The target is the CRISPR-associated endoribonuclease Cas2 from Methanomicrobiales.

Target sequence: MYVIIVYDINVDRVSKVCNFLRRYLTRVQNSVFEGEITDKQYAEIEYGLKHIIKKDEDSIRWYSFRMQDQVKVSSLGVEKADLCNII

Starting nanobody, numbered sequentially along the chain: QVKLQESGGGLVQPGGSLRLSCASSVPVSDLLFMGWYRQAPGKQRELVAGIFKLGKPIYADSVKGRFTISRDDAKNTVFLQMNSLTTEDTAVYYCNAFLYVKSDIADYWGQGTQVTVSS

All structures and outcomes here are computed, so each verdict reflects a prediction and not an assay.

The first design, F52D/Y59H, appeared to compromise predicted binding severely. The nanobody's Phe52, in CDR2, had rested against the target's Tyr2, Ile4 and Phe65, while its Tyr59 only grazed target Met67. The mutant could not be placed reliably. A carboxylate in that hydrophobic patch was the likelier culprit, though the mutations were not tested separately.

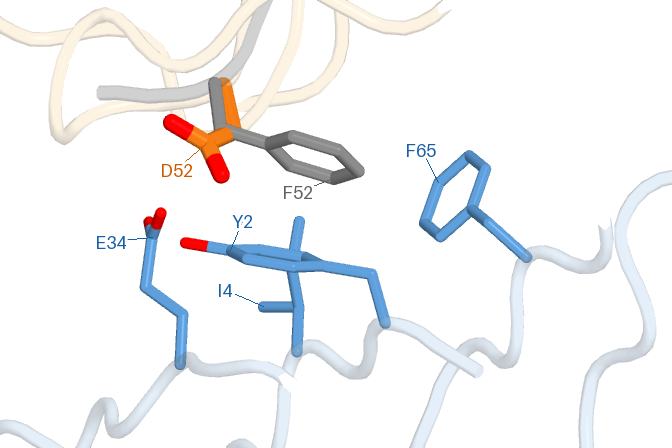
F52D, overlaid on the earlier pose, by target Tyr2, Ile4 and Phe65, with the old side chain gray, the new one orange and target residues blue. Throughout, dashed lines are the polar contacts of just the one model drawn; the text goes by what most predictions agree on, which may be fewer bonds.

Modelling placed L54F/F98Y far below the working design, still the starting sequence. Leu54 in CDR2 had fitted against target Thr26, Val28 and Glu34, with a backbone hydrogen bond to Glu34. Phe98 in CDR3 had met target Tyr63 and Phe65. Both mutations added bulk at existing contacts, but with no dependable pose, neither could be singled out.

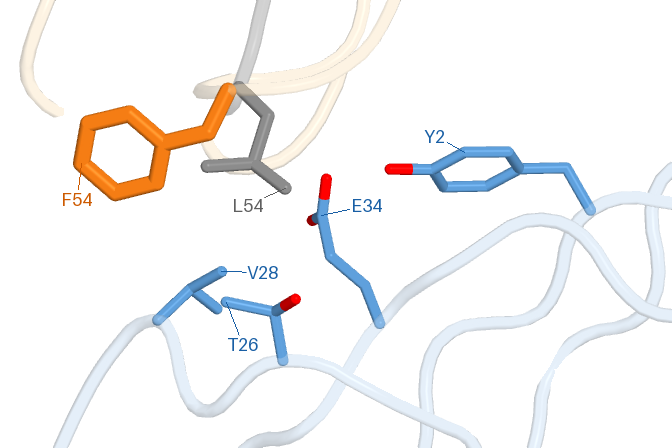
L54F beside target Thr26, Val28 and Glu34.

With F52W/Y108L, the nanobody likely ranked far lower as a binder, and again no convincing complex emerged. CDR3's Tyr108 had only brushed target Ile86, so suspicion fell on position 52. Tryptophan kept the aromatic character but may have been too large for that site.

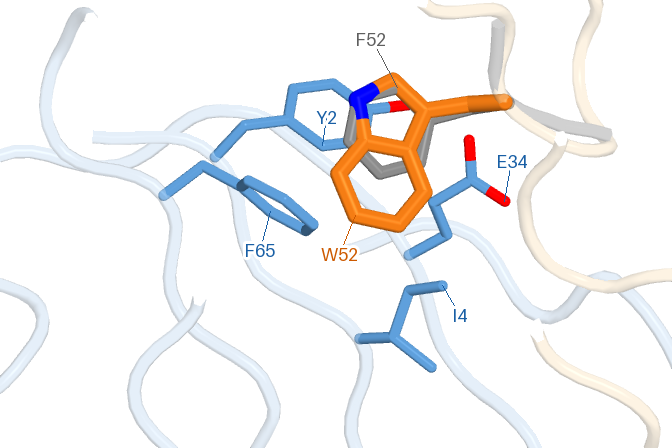
F52W among target Tyr2, Ile4 and Phe65.

Predicted binding improved after S103N/D107S, both in CDR3. Asn103 lay against target Asp8, as the serine had. Asp107 had hardly reached target Cys84, whereas Ser107 made backbone-to-backbone hydrogen bonds with target Leu83 and Asn85, and the nanobody's Trp109 also met Asn85. Closer pairing with the target's C-terminal strand may have helped. This became the working design.

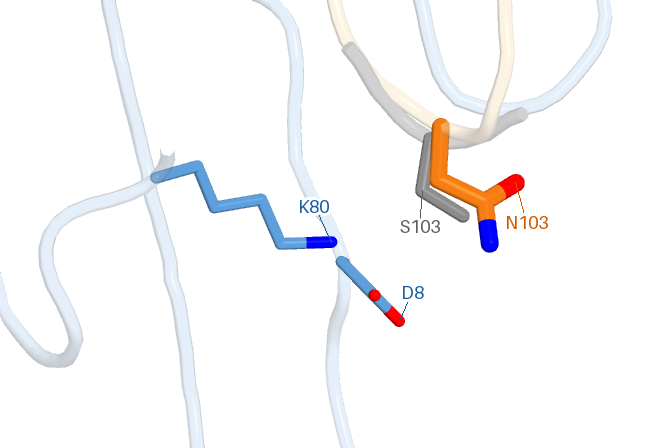
S103N near target Asp8 and Lys80.

K53D/A106L appeared to weaken modelled binding. Lys53 in CDR2 had touched target Val28 and hydrogen-bonded to Gln29. Aspartate did neither and put a negative charge near target Glu34, a plausible repulsion. Leu106 in CDR3 kept alanine's contact with target Leu83, but the nanobody's Leu54 and Ser107 each lost a backbone hydrogen bond.

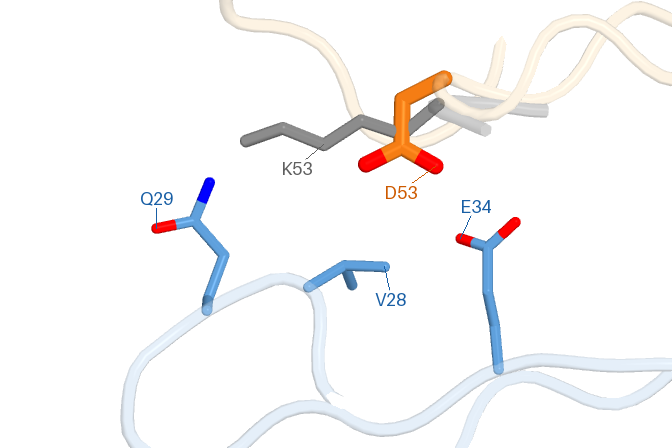
K53D near target Val28, Gln29 and Glu34.

The prediction for Y100T/Y108N fell below the working design. Tyr100 in CDR3 had spread across target Val6, Gln29 and Val32, while threonine offered just a hydrogen bond to Gln29. Asn108 gave up the tyrosine's contact with target Asn85, as did neighbouring Trp109. Losing the surface of two aromatic rings probably outweighed the new bond.

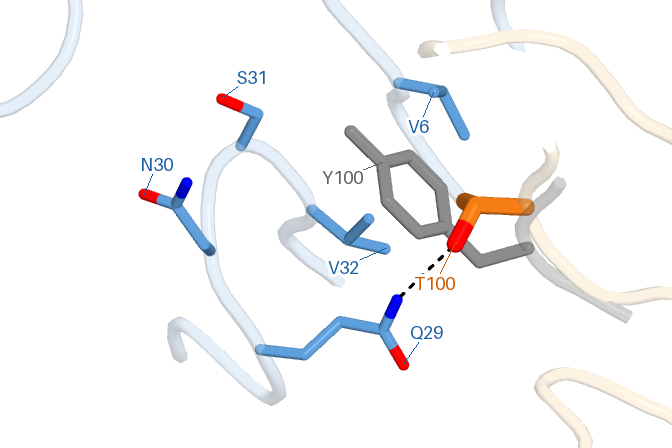
Y100T facing target Val6, Gln29 and Val32.

With F33I/Y100T, the nanobody was also expected to bind less well. Ile33 in CDR1 retained phenylalanine's contact with target Phe65 and added Ile4. Thr100 again traded broad packing for a bond to target Gln29, and Ser107 lost its strand pairing. Two declines sharing Y100T suggested that the ring mattered, without isolating it.

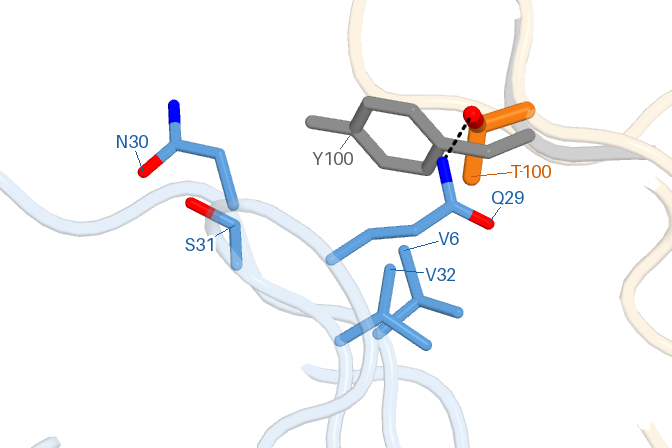
Y100T, from the F33I/Y100T design, by target Val6, Gln29 and Val32.

Computed binding deteriorated sharply after L54F/Y59M. Phe54 kept the backbone bond to target Glu34 and the contact with Val28, but no longer nestled against Thr26 or Glu34. Nearby, the nanobody's Lys53 left target Val28 and its Lys56 left Tyr2. Met59 was as peripheral as the tyrosine, so a ring disturbing CDR2 was the simpler explanation.

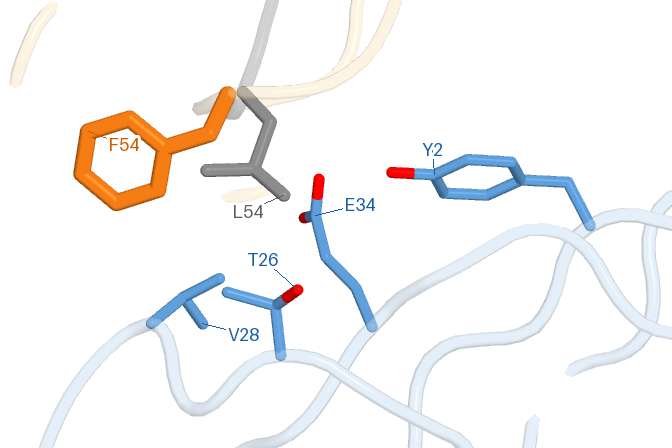
L54F, from the L54F/Y59M design, by target Thr26, Val28 and Glu34.

L32N/M34V appeared to boost predicted binding and was carried forward. In CDR1, Leu32 had leaned on target Val32, whereas Asn32 hydrogen-bonded to target Gln29, one amide suiting another. The nanobody's position 34 made no lasting target contact with either side chain, so any effect there was presumably indirect. Ser107's backbone bonds disappeared, suggesting they were dispensable.

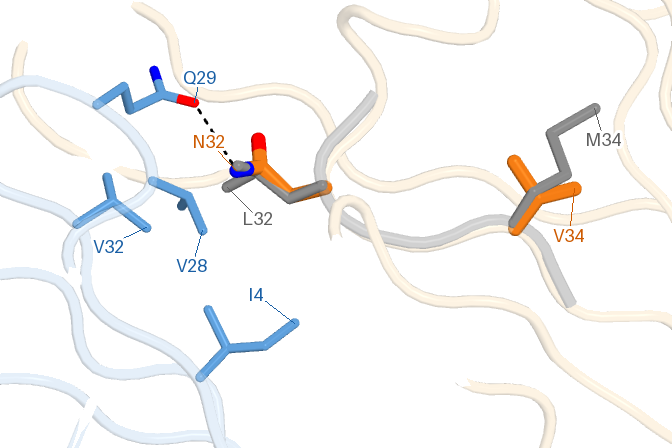
L32N/M34V with target Ile4, Val28, Gln29 and Val32.

Modelling put L54F/A106L well beneath the new working design. The nanobody shifted on the target, Phe54 held none of leucine's contacts, and Lys53 let go of target Val28 and Gln29. Leu106 left target Leu83 and only skimmed Cys84. L54F had now accompanied a large drop with three different partners, which pointed to a site shaped for leucine.

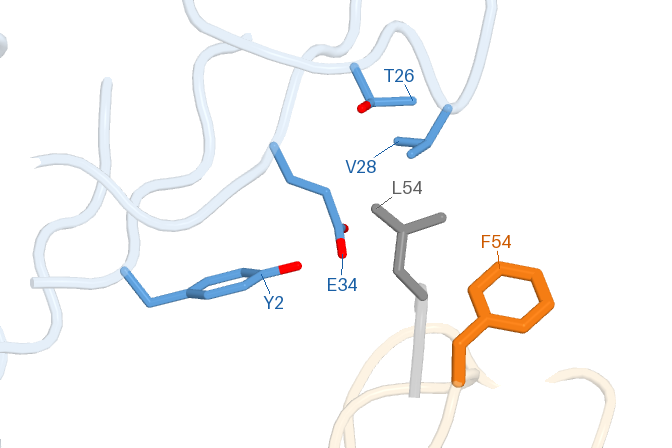
L54F, from the L54F/A106L design, near target Thr26, Val28 and Glu34.

With N103Y/S107D, the nanobody likely ranked much lower. Tyr103 settled against target Asp8, which Asn103 by then only grazed, and Asp107 lost serine's faint contacts. Meanwhile, the salt bridge from the nanobody's Asp104 to target Arg61 broke. A bulky neighbour may have displaced it, although the restored charge at 107 could also have contributed.

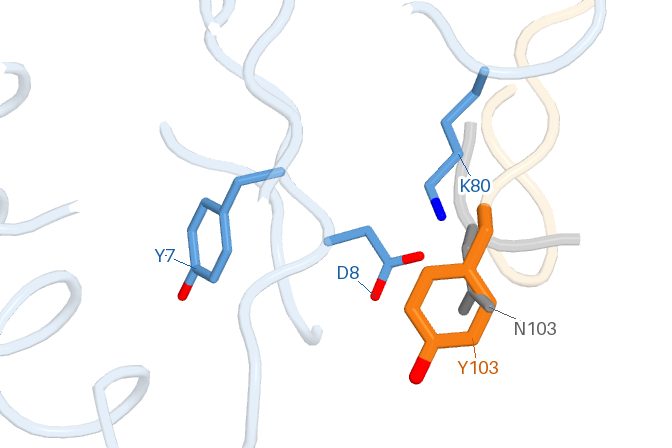
N103Y beside target Tyr7, Asp8 and Lys80.

Predicted binding remained comparable after N32L/K53M, so the working design stood. Leu32 returned to target Val32, and Met53 stayed against target Val28, but both positions lost their hydrogen bonds to Gln29. Contacts gained in CDR3, including Tyr100 with target Ser31 and Asn103 with target Asp8, may have compensated.

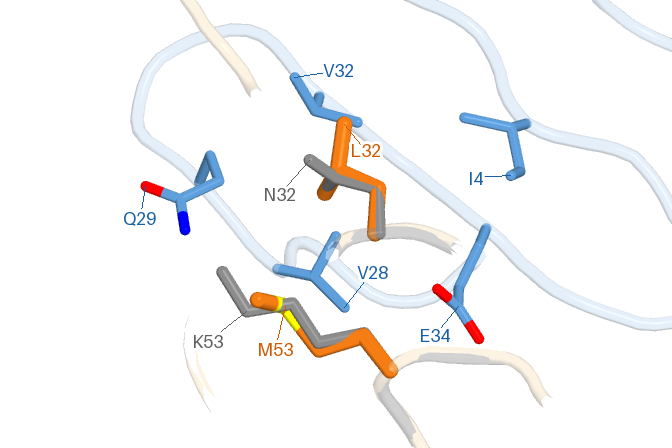
N32L/K53M around target Val28, Gln29 and Val32.

K53M/P57K appeared to strengthen modelled binding and became the working design. With Asn32 retained, Met53 lay along target Val28 and Gln29, exchanging lysine's hydrogen bond for packing. The nanobody's Phe98 gained target Ile4, and the Ser31 and Asp8 contacts appeared here too. Neither Pro57 nor Lys57 engaged the target steadily, but removing proline could have relaxed CDR2, so methionine could not take sole credit.

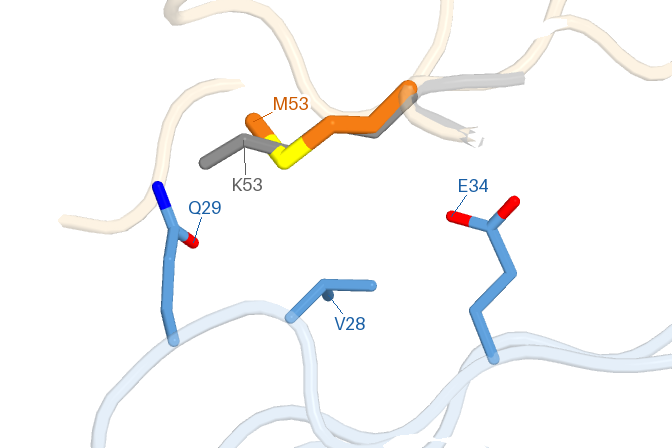
K53M against target Val28 and Gln29, near Glu34.

The prediction for F98I/D104E landed far below the working design. Phe98 had spanned target Ile4, Tyr63 and Phe65, and isoleucine held on to none of them. Glu104 kept the charge but lay against target Leu83, without the salt bridge to Arg61. Both mutations looked conservative, yet reach and shape seemed to matter as much as chemical class.

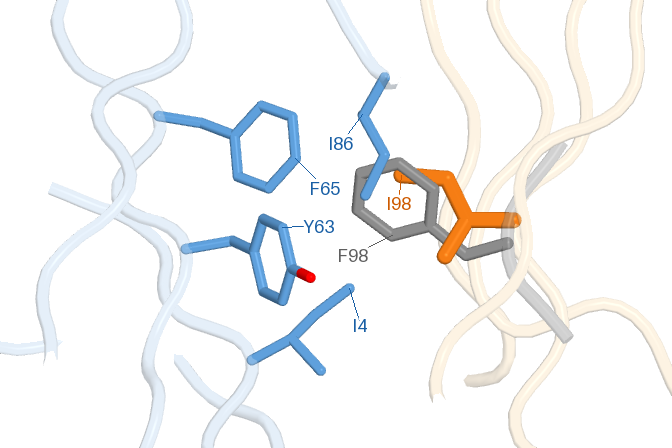
F98I facing target Ile4, Tyr63 and Phe65.

With F33T/I105L, the nanobody was expected to be a much poorer binder. Thr33 still touched target Phe65. Leu105 in CDR3 kept isoleucine's contacts with target Val6 and Tyr63, adding Ile4 and a backbone bond to Tyr63. However, the nanobody's Ile58 slipped off target Phe65 and its Phe98 off Ile4. The hydrophobic cluster may have loosened, but the contacts did not clearly explain so large a drop.

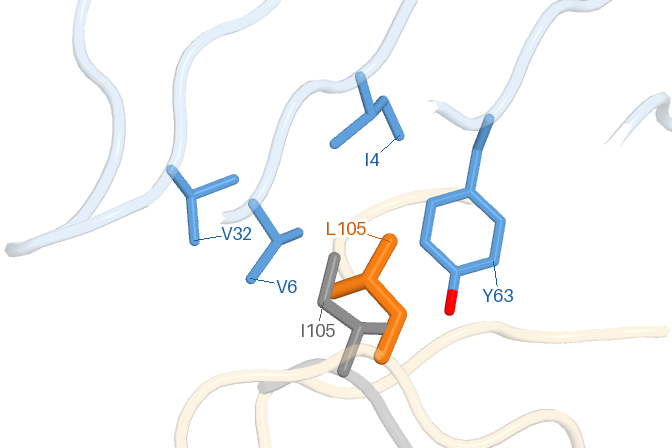
I105L among target Ile4, Val6, Val32 and Tyr63.

Computed binding deteriorated steeply after F52G/L54G, and the pose moved. Gly52 scarcely reached target Tyr2 and Glu34, while Gly54 kept only the backbone bond to Glu34. That bond was apparently no substitute for two hydrophobic side chains, and the glycines may also have made CDR2 too flexible.

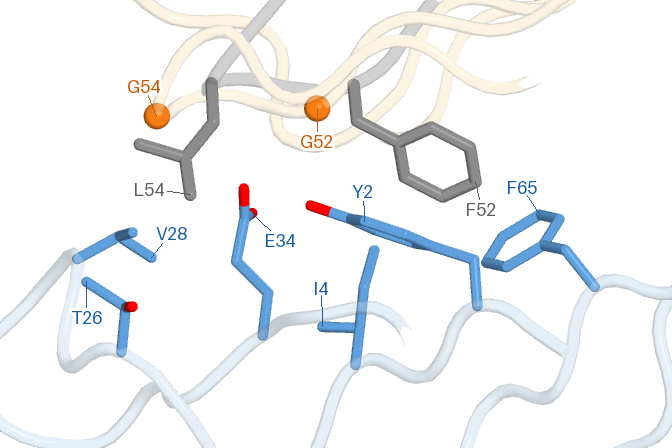
F52G/L54G opposite target Tyr2, Ile4, Thr26, Val28, Glu34 and Phe65.

F33I/D104N appeared to compromise predicted binding badly. Ile33 reached target Ile4, Phe65 and Ile87, but the nanobody's Ile58 and Phe98 both lost target Phe65, and Phe98 lost Ile4 too. Neutral Asn104 could not form the salt bridge with target Arg61 and only brushed Ala81. Either disruption could have contributed.

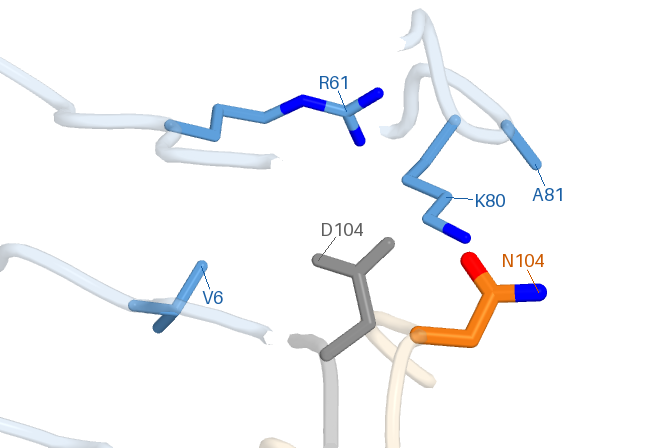
D104N near target Arg61, Lys80 and Ala81.

The best design overall therefore combined S103N/D107S, L32N/M34V and K53M/P57K. It was predicted to bind far better than the start, with a confidently modelled interface.

Final sequence: QVKLQESGGGLVQPGGSLRLSCASSVPVSDLNFVGWYRQAPGKQRELVAGIFMLGKKIYADSVKGRFTISRDDAKNTVFLQMNSLTTEDTAVYYCNAFLYVKNDIASYWGQGTQVTVSS

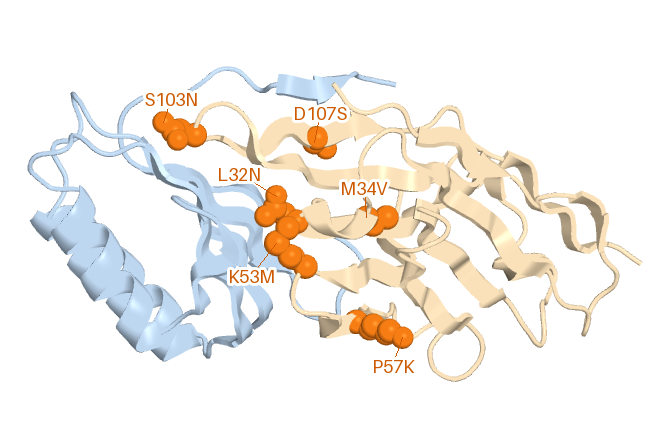
The final complex, with the target pale blue, the nanobody pale orange and side chains that differ from the start as orange spheres.

Taken together, the predictions favored a binder that covered the target's hydrophobic strand face, around Tyr2, Ile4, Val6, Tyr63 and Phe65, with closely fitting side chains. On the nanobody, that meant phenylalanine at 33, 52 and 98, tyrosine at 100 and isoleucine at 105, with leucine at 54 against target Thr26, Val28 and Glu34. Around that core, they favored Asp104 paired with target Arg61, Asn32 bonded to target Gln29, methionine at 53 along target Val28, and modest side chains at 103, 106 and 107. The nanobody's Lys56 also formed a salt bridge with target Glu36, though it was never varied.

The predictions disfavored acidic residues at binder positions 52 and 53, extra bulk at 52, 54, 103 and 106, smaller replacements for the core aromatics, and changes to Asp104's length or charge. Since mutations always came in pairs, these preferences remained inferences, best supported where a pattern recurred, as with Leu54. New contacts seldom seemed to make up for disturbing that core.